Target, a DUF721 domain-containing protein: MKNIREILSSRRVFGGIKIENLMILDCVWKKEMKDFSSYCDVHSIEGRILFVKVASSVIRNEMYIKKDEIIKRINKHFNYNFIKDIKFI

Starting nanobody, numbered sequentially along its chain: QVQLQESGGGLVQAGGSLRLSCAASERLSSLLFVGWFRQGPGKEREFAAAIYISLGIPYYADSVKGRFTISRDNDKNTVYLQMNSLKPDDTAVYYCAAVRPGDYYDLSNGNYWTYWGQGTQVTVSS

Predicted complex (target, then binder):
């Protein structure tokens, strides 16, 4: 039988990101980015940097201009600064 | 309940490439992660790569990072493992595996993965 410490440690996702935080990010991304969803996808997360693949140069430039706003909207759902930066690729 | 079918294995020379496919019997969106484990001759099964299906976020073991790329095609219910710069040490049976939402996991540990394919052999000759 796993104690609570073992249960919590078994929830880890590769790269140090907890599954719970990944599932929260999933919901938040879909909510906050639905207007852009056909033009961009999360590519990866490394540390606290979210890498986003954007198919349209017009949309990429718009998202770059709004980057700090996007980061703030995402982090609001975590009660701390979960994402430090976004890189558009 | 979920059936996983691997394909694309075979014999390849060192430095070569192969692409493995894992076809799922239901929509990928019903799965949390799909991944690949491998077991070389006389070795324990080890984690190679996984993808968080909903966002397409990939994860790799250190031994394959930079050489292998995991991806998914939701329309085809298929996950791919592109293997480049293959080495003889990559010789193994490659297993596709999957988990559903709601489970607690250390995803590098295969014992926490619920569904498994039958495996496909990859042999890298020198």
């Amino acid at each position: 039988m796993k104690n609570i410490r073992e249960i919590l440690s078994s929830r880890r996702v590769f790269g140090g990101i907890k599954i719970e935080n990944l599932m929260i990010l999933d919901c938040v991304w879909k909510k906050e980015m639905k207007d852009f969803s056909s033009y961009c996808d999360v590519h990866s997360i490394e540390g606290r940097i979210l890498f986003v693949k954007v198919a349209s140069s017009v949309i990429r430039n718009e998202m770059y201009i709004k980057k700090d706003e996007i980061i703030k909207r995402i982090n609001k759902h975590f009660n701390y600064n979960f994402i430090k930066d976004i890189k558009f690729i | 309940q979920v059936q996983l079918q691997e394909s694309g294995g075979g014999l390849v020379q060192a430095g070569g490439s192969l692409r493995l496919s894992c076809a799922a019997s239901e929509r990928l969106s019903s799965l949390l992660f799909v991944g690949w484990f491998r077991q070389g001759p006389g070795k324990e099964r080890e984690f190679a790569a996984a993808i968080y299906i909903s966002l397409g976020i990939p994860y790799y073991a250190d031994s394959v990072k930079g050489r292998f790329t995991i991806s998914r095609d939701n329309d085809k219910n298929t996950v791919y493992l592109q293997m480049n710069s293959l080495k003889p040490d990559d010789t193994a049976v490659y297993y596709c595996a999957a988990v559903r939402p709601g489970d607690y996991y250390d995803l590098s540990n295969g014992n926490y993965w619920t569904y498994w394919g039958q495996g496909t052999q990859v042999t890298v000759s020198s």

Every structure and binding outcome here is a computational prediction, and none comes from an assay.

## Position 55: valine

Q: In the template (the best design so far, initially the starting nanobody), CDR2 residue L55 packs against the target's helical D26. What does L55->V do?

A: The edit is predicted to weaken binding greatly, and the candidate has no reliable docked structure. Valine is shorter and branches next to the backbone, so it may miss the surface that leucine reaches.

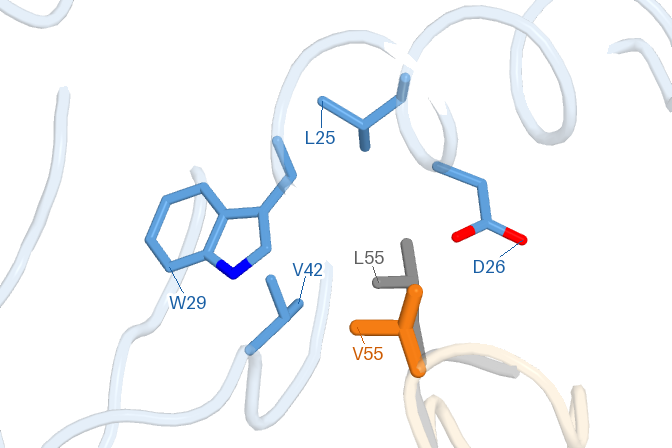
L55->V overlaid on the template's pose near target L25, D26, W29 and V42, with the old side chain gray, the new one orange and target residues blue. Here and below, any dashes link polar atoms that lie close in one sampled model; the description keeps to bonds found in a majority of the models.

## Position 106: leucine

Q: The binder's D106, in CDR3, makes no consistent contact with the target. How does D106->L fare?

A: Affinity is expected to fall, and the binding mode becomes uncertain. The contacts do not explain this, though aspartate might support the loop's shape or suit an exposed site better than leucine.

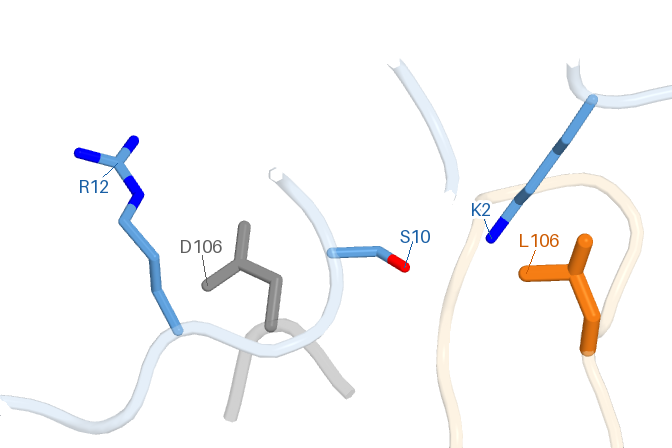
D106->L overlaid on the template's pose near target K2, S10 and R12.

## Position 107: tyrosine

Q: The binder's L107, also in CDR3, rests against F14 in a target loop. What follows from L107->Y?

A: The change is computed to be unfavorable, with no dependable placement on the target. A large, rigid ring may be hard to accommodate here.

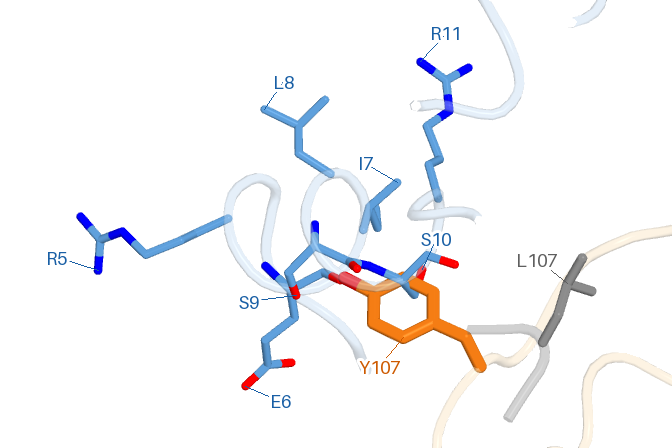
L107->Y overlaid on the template's pose near target residues R5 through R11.

## Position 54: aspartate

Q: The binder's S54, in CDR2, hydrogen-bonds to D26 and K30 on a target helix. What is the effect of S54->D?

A: A large loss of affinity is expected, and no trustworthy complex emerges. Aspartate could pair with K30, but it would probably repel D26, and it lacks serine's ability to donate a hydrogen bond.

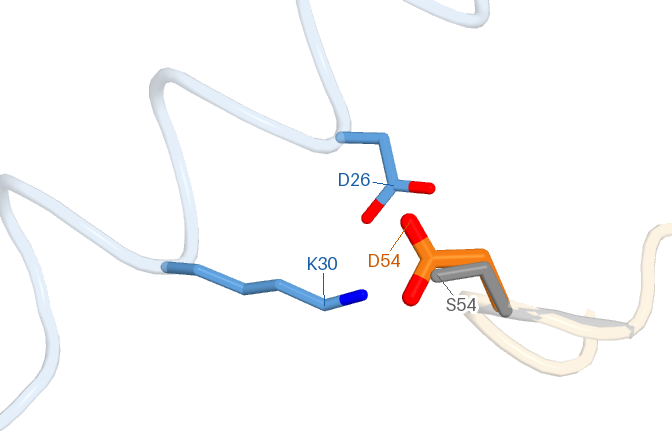
S54->D overlaid on the template's pose beside target D26 and K30.

## Position 52: valine

Q: In CDR2, the binder's Y52 lies against target L22 and D26 and hydrogen-bonds to D26. What happens with Y52->V?

A: This is predicted to weaken binding sharply, leaving the docking unresolved. Valine gives up both the ring and the hydroxyl, so this candidate alone cannot show which matters.

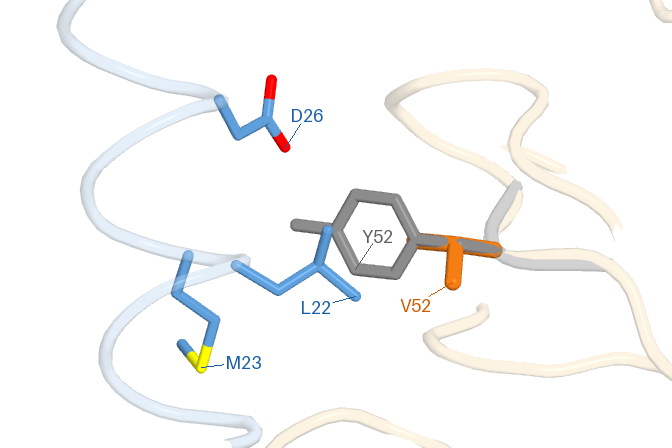
Y52->V overlaid on the template's pose near target L22, M23 and D26.

## Position 54: lysine

Q: S54->K puts a positive charge in place of the binder serine that bridges target D26 and K30. How does that turn out?

A: It is computed to be highly unfavorable, and the candidate's placement is unreliable. Lysine could attract D26 but would bring a like charge toward K30, and it is probably too long for serine's space.

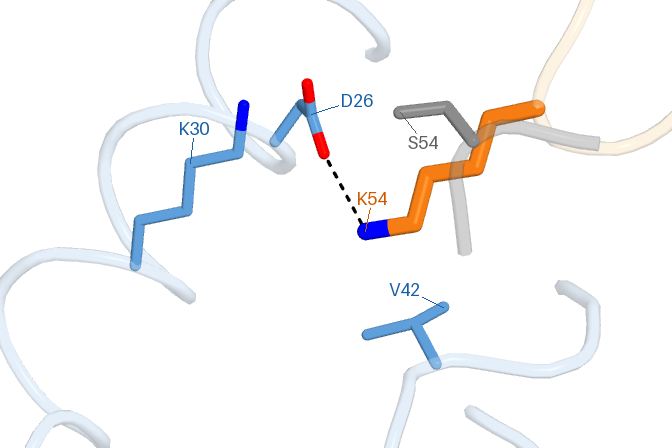
S54->K with target D26, K30 and V42.

## Position 52: phenylalanine

Q: Y52->F keeps the binder's ring against target L22 and D26 but removes the hydroxyl that bonds to D26. What is the result?

A: The edit is predicted to strengthen binding, and this candidate becomes the template. F52 still touches both target residues, without the hydrogen bond. Taken with the valine result, this suggests that the ring is what counts. The hydroxyl's bond may not repay the cost of shedding its surrounding water.

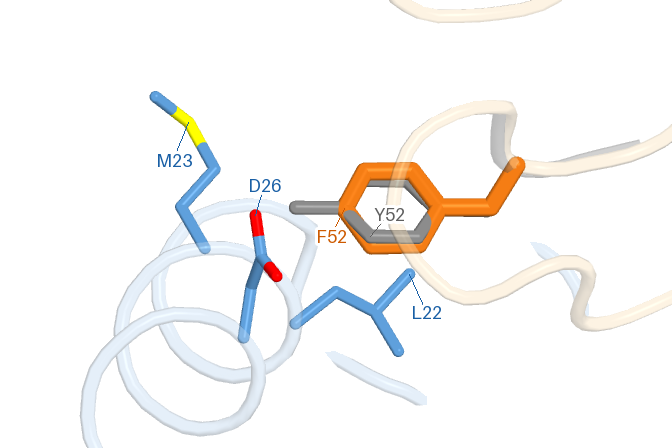
Y52->F with target L22, M23 and D26.

## Position 55: aspartate

Q: In the template carrying F52, the binder's L55 contacts target L25 and D26. What does L55->D bring?

A: Affinity is expected to drop steeply, and the model finds no convincing binding mode. The edit likely sacrifices nonpolar contact with L25 while setting a negative charge beside D26.

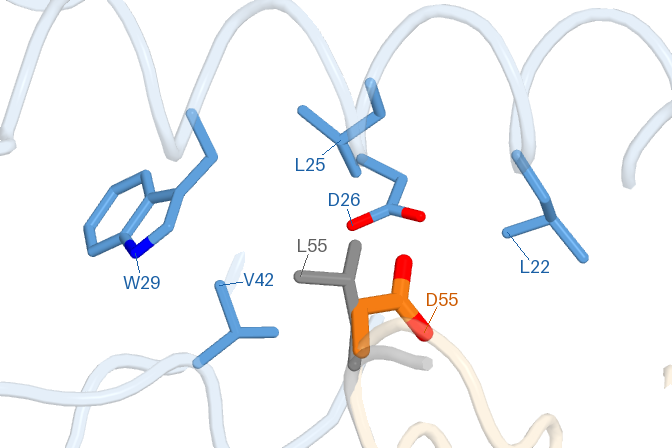
L55->D overlaid on the template's pose near target L22, L25, D26, W29 and V42.

## Position 54: arginine

Q: The binder's S54 still hydrogen-bonds to target D26 and K30. How does S54->R compare?

A: Arginine is predicted to weaken binding severely, with no well-defined complex. Charges of both signs have now fared badly here, which suggests that a small, neutral hydroxyl best serves the two oppositely charged partners.

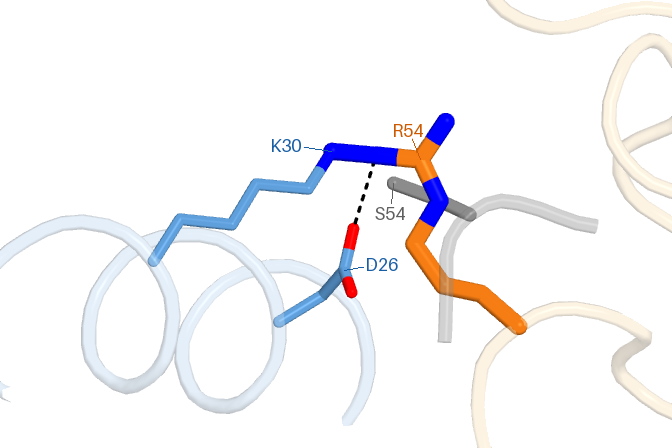
S54->R with target D26 and K30.

## Position 50: valine

Q: The binder's A50, in CDR2, touches target F14. What comes of adding two carbons with A50->V?

A: The addition is computed to be very unfavorable, and the docking is no longer dependable. There may be too little room for a branched side chain between F14 and the body of the nanobody.

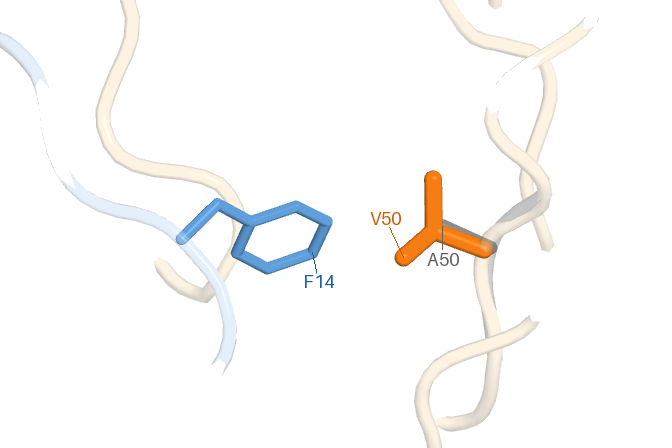
A50->V overlaid on the template's pose beside target F14.

## Position 107: asparagine

Q: The binder's L107 now contacts target F14 and I19. What does the polar replacement L107->N do?

A: It is expected to enhance affinity, so N107 joins F52 in the template. Asparagine makes no lasting target contact, but the binder shifts position and its CDR3 residues Y104 and Y105 both come to rest on target M23. The benefit seems indirect: a small polar residue may permit an arrangement that the bulkier leucine and tyrosine do not.

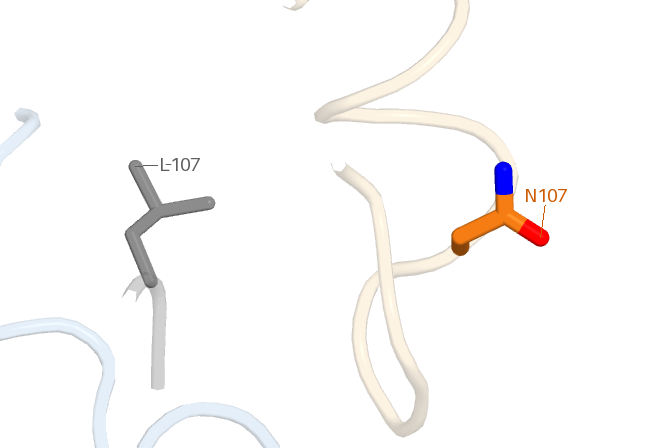
L107->N with the earlier binder overlaid on the new pose, where no target residue is near enough to be drawn.

## Position 112: tryptophan

Q: In CDR3, the binder's Y112 leans on the target's helical L8. What happens with the larger ring of Y112->W?

A: Predicted binding is essentially unchanged, and the template keeps tyrosine. W112 contacts target I19 instead of L8, apparently trading one hydrophobic contact for another of similar value.

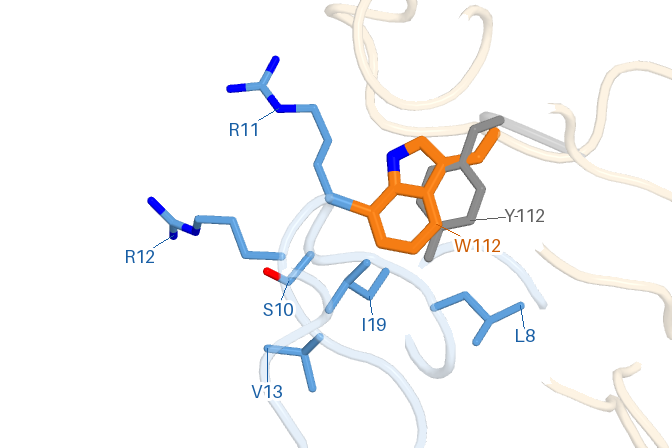
Y112->W with target L8, R11, R12 and I19 among the residues shown.

## Position 56: histidine

Q: The binder's G56, in CDR2, only grazes H43 on a target strand. How does G56->H fare?

A: The edit is expected to reduce affinity greatly. H56 does contact target D41 and hydrogen-bond to the backbone of V42, so the contacts do not account for the loss. Glycine may allow a backbone turn that histidine would strain.

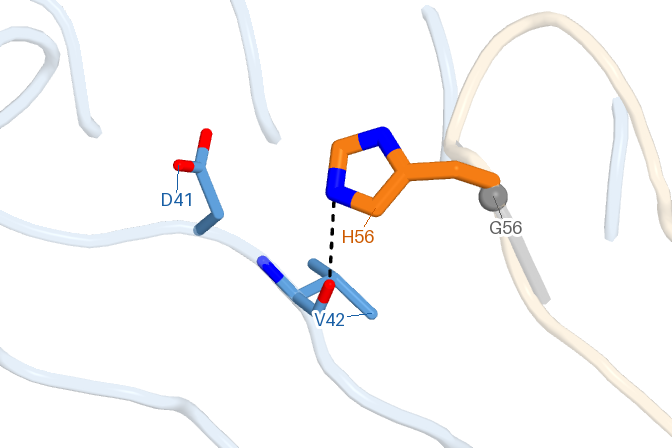
G56->H with target D41 and V42.

## Position 59: phenylalanine

Q: The binder's Y59, in CDR2, sits against the target loop at F14 and G15. What follows from Y59->F?

A: The change is computed to be favorable, and the template now carries F52, F59 and N107. F59 keeps both contacts and adds target L22 and I45, probably because a ring without a hydroxyl settles more easily among nonpolar side chains.

Elsewhere, binder L55 gains contact with target V42, binder Y104 meets target E20, and binder Y112 hydrogen-bonds to the backbone of target R11. Binder A50 loses touch with target F14.

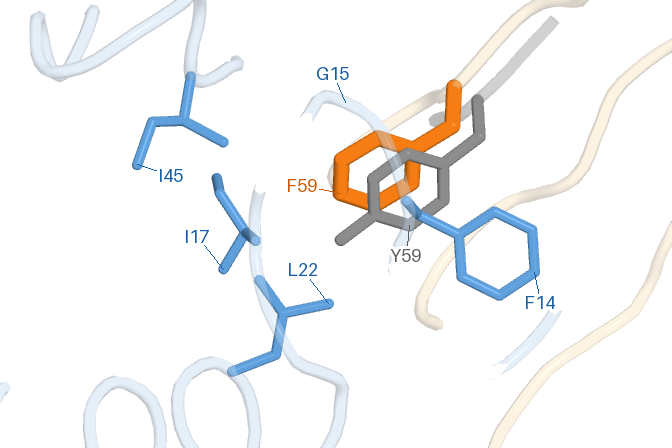
Y59->F with target F14, G15, I17, L22 and I45.

## Position 55: alanine

Q: The binder's L55 now packs against target L25, D26 and V42. What is the effect of trimming it with L55->A?

A: A marked weakening of binding is predicted. A55 only brushes D26 and V42 and no longer reaches L25. As with valine, the side chain seems too short to fill the site.

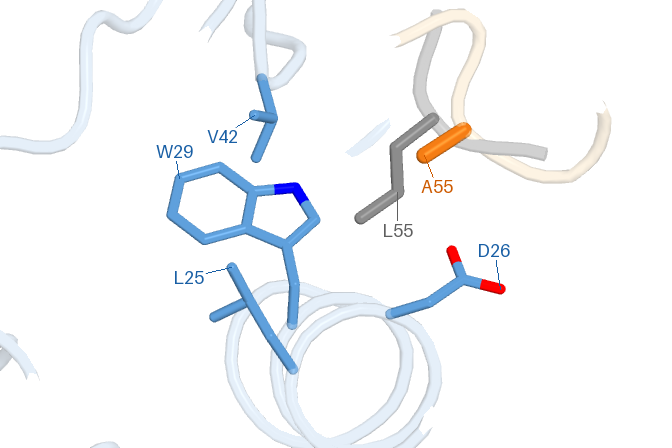
L55->A with target L25, D26, W29 and V42.

## Position 59: arginine

Q: The binder's F59 contacts target F14, G15, L22 and I45. What does F59->R do?

A: Arginine is expected to reduce affinity substantially. It still touches F14 and G15 and hydrogen-bonds to the backbones of G15 and I45, but loses the packing on L22 and I45.

The binder also shifts. Its F33 gains target L22 and its A50 regains target F14, while its F47, Y104 and Y105 lose target F14, E20 and M23, respectively. Backbone hydrogen bonds appear to be a poor exchange for a ring in this hydrophobic patch.

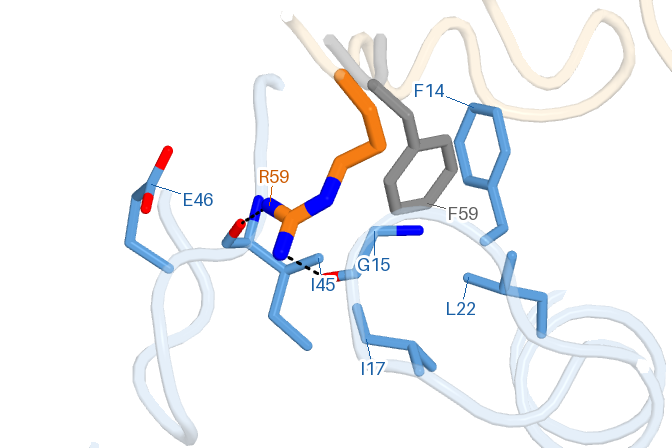
F59->R with target F14, G15, I17, L22, I45 and E46.

## Position 55: arginine

Q: L55->R places a long, positive side chain where the binder's leucine meets target L25, D26 and V42. How does it turn out?

A: It is computed to be strongly unfavorable. R55 packs against target D26 and W29 and forms salt bridges with D26 and D41, but leaves L25 and V42 and lies near the positive K30. Binder S54 loses its hydrogen bond to K30, while binder A50 regains target F14. The salt bridges probably cannot offset the lost packing and the nearby like charge.

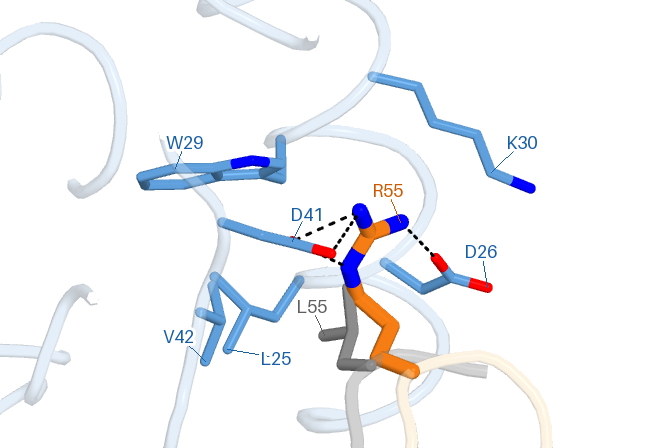
L55->R with target L25, D26, W29, K30, D41 and V42.

## Position 55: proline

Q: What happens when L55->P replaces the binder's leucine, still against target L25, D26 and V42, with a compact ring?

A: Proline is predicted to weaken binding greatly, and no credible docked structure results. It lacks leucine's reach and may also distort the CDR2 backbone next to S54.

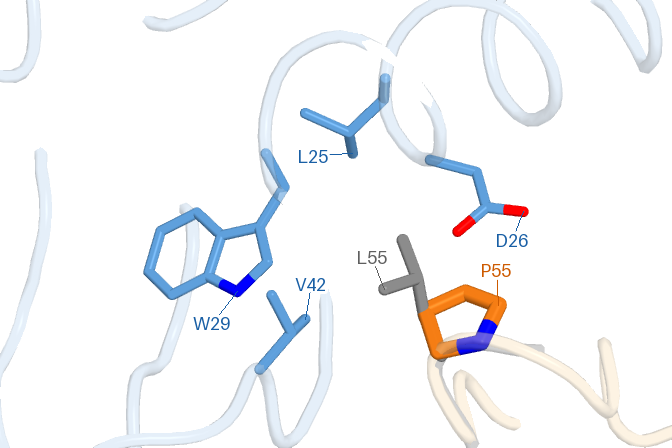
L55->P overlaid on the template's pose near target L25, D26, W29 and V42.

## The resulting design

The best design overall combines Y52->F, L107->N and Y59->F. It is predicted to bind far more strongly than the starting nanobody, and its interface is modelled with confidence.

Its sequence: QVQLQESGGGLVQAGGSLRLSCAASERLSSLLFVGWFRQGPGKEREFAAAIFISLGIPFYADSVKGRFTISRDNDKNTVYLQMNSLKPDDTAVYYCAAVRPGDYYDNSNGNYWTYWGQGTQVTVSS

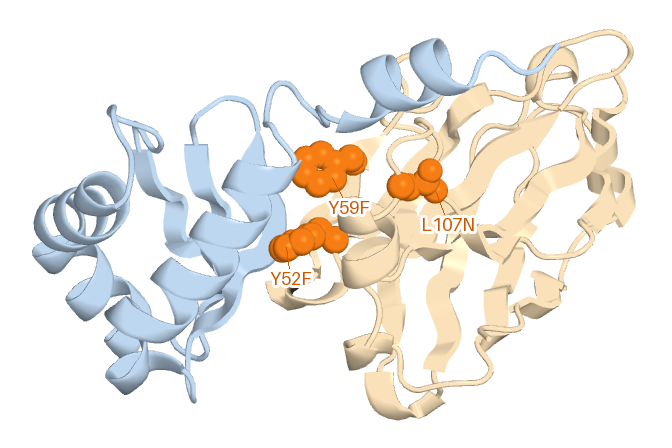
The whole final complex, with the target pale blue, the binder pale orange and the side chains that differ from the start as orange spheres.

## What this target wants

The predictions favor a largely nonpolar CDR2 spanning the target's helix, strand and F14 loop. Phenylalanine is preferred to tyrosine at binder position 52, against target L22 and D26, and at 59, against target F14, G15, L22 and I45. Binder position 55 favors leucine, which reaches target L25 and V42 and outperforms every shorter or charged replacement tried. At binder position 54, serine supplies a small, neutral partner for both D26 and K30 of the target.

In CDR3, the predictions favor a small polar residue at 107, with binder Y104 and Y105 covering target M23 and Y104 also hydrogen-bonding to target E20. Binder position 112 accepts tyrosine or tryptophan near target I19. The binder's L32, F33, F47, I57 and P58 add further packing, though no edit tested them.

The predictions argue against charge at binder positions 54, 55 and 59, shrinking the ring at 52, enlarging A50 or G56, and placing leucine at 106 or tyrosine at 107. In these models, extra hydrogen bonds and salt bridges do not make up for a loss of snug hydrophobic packing.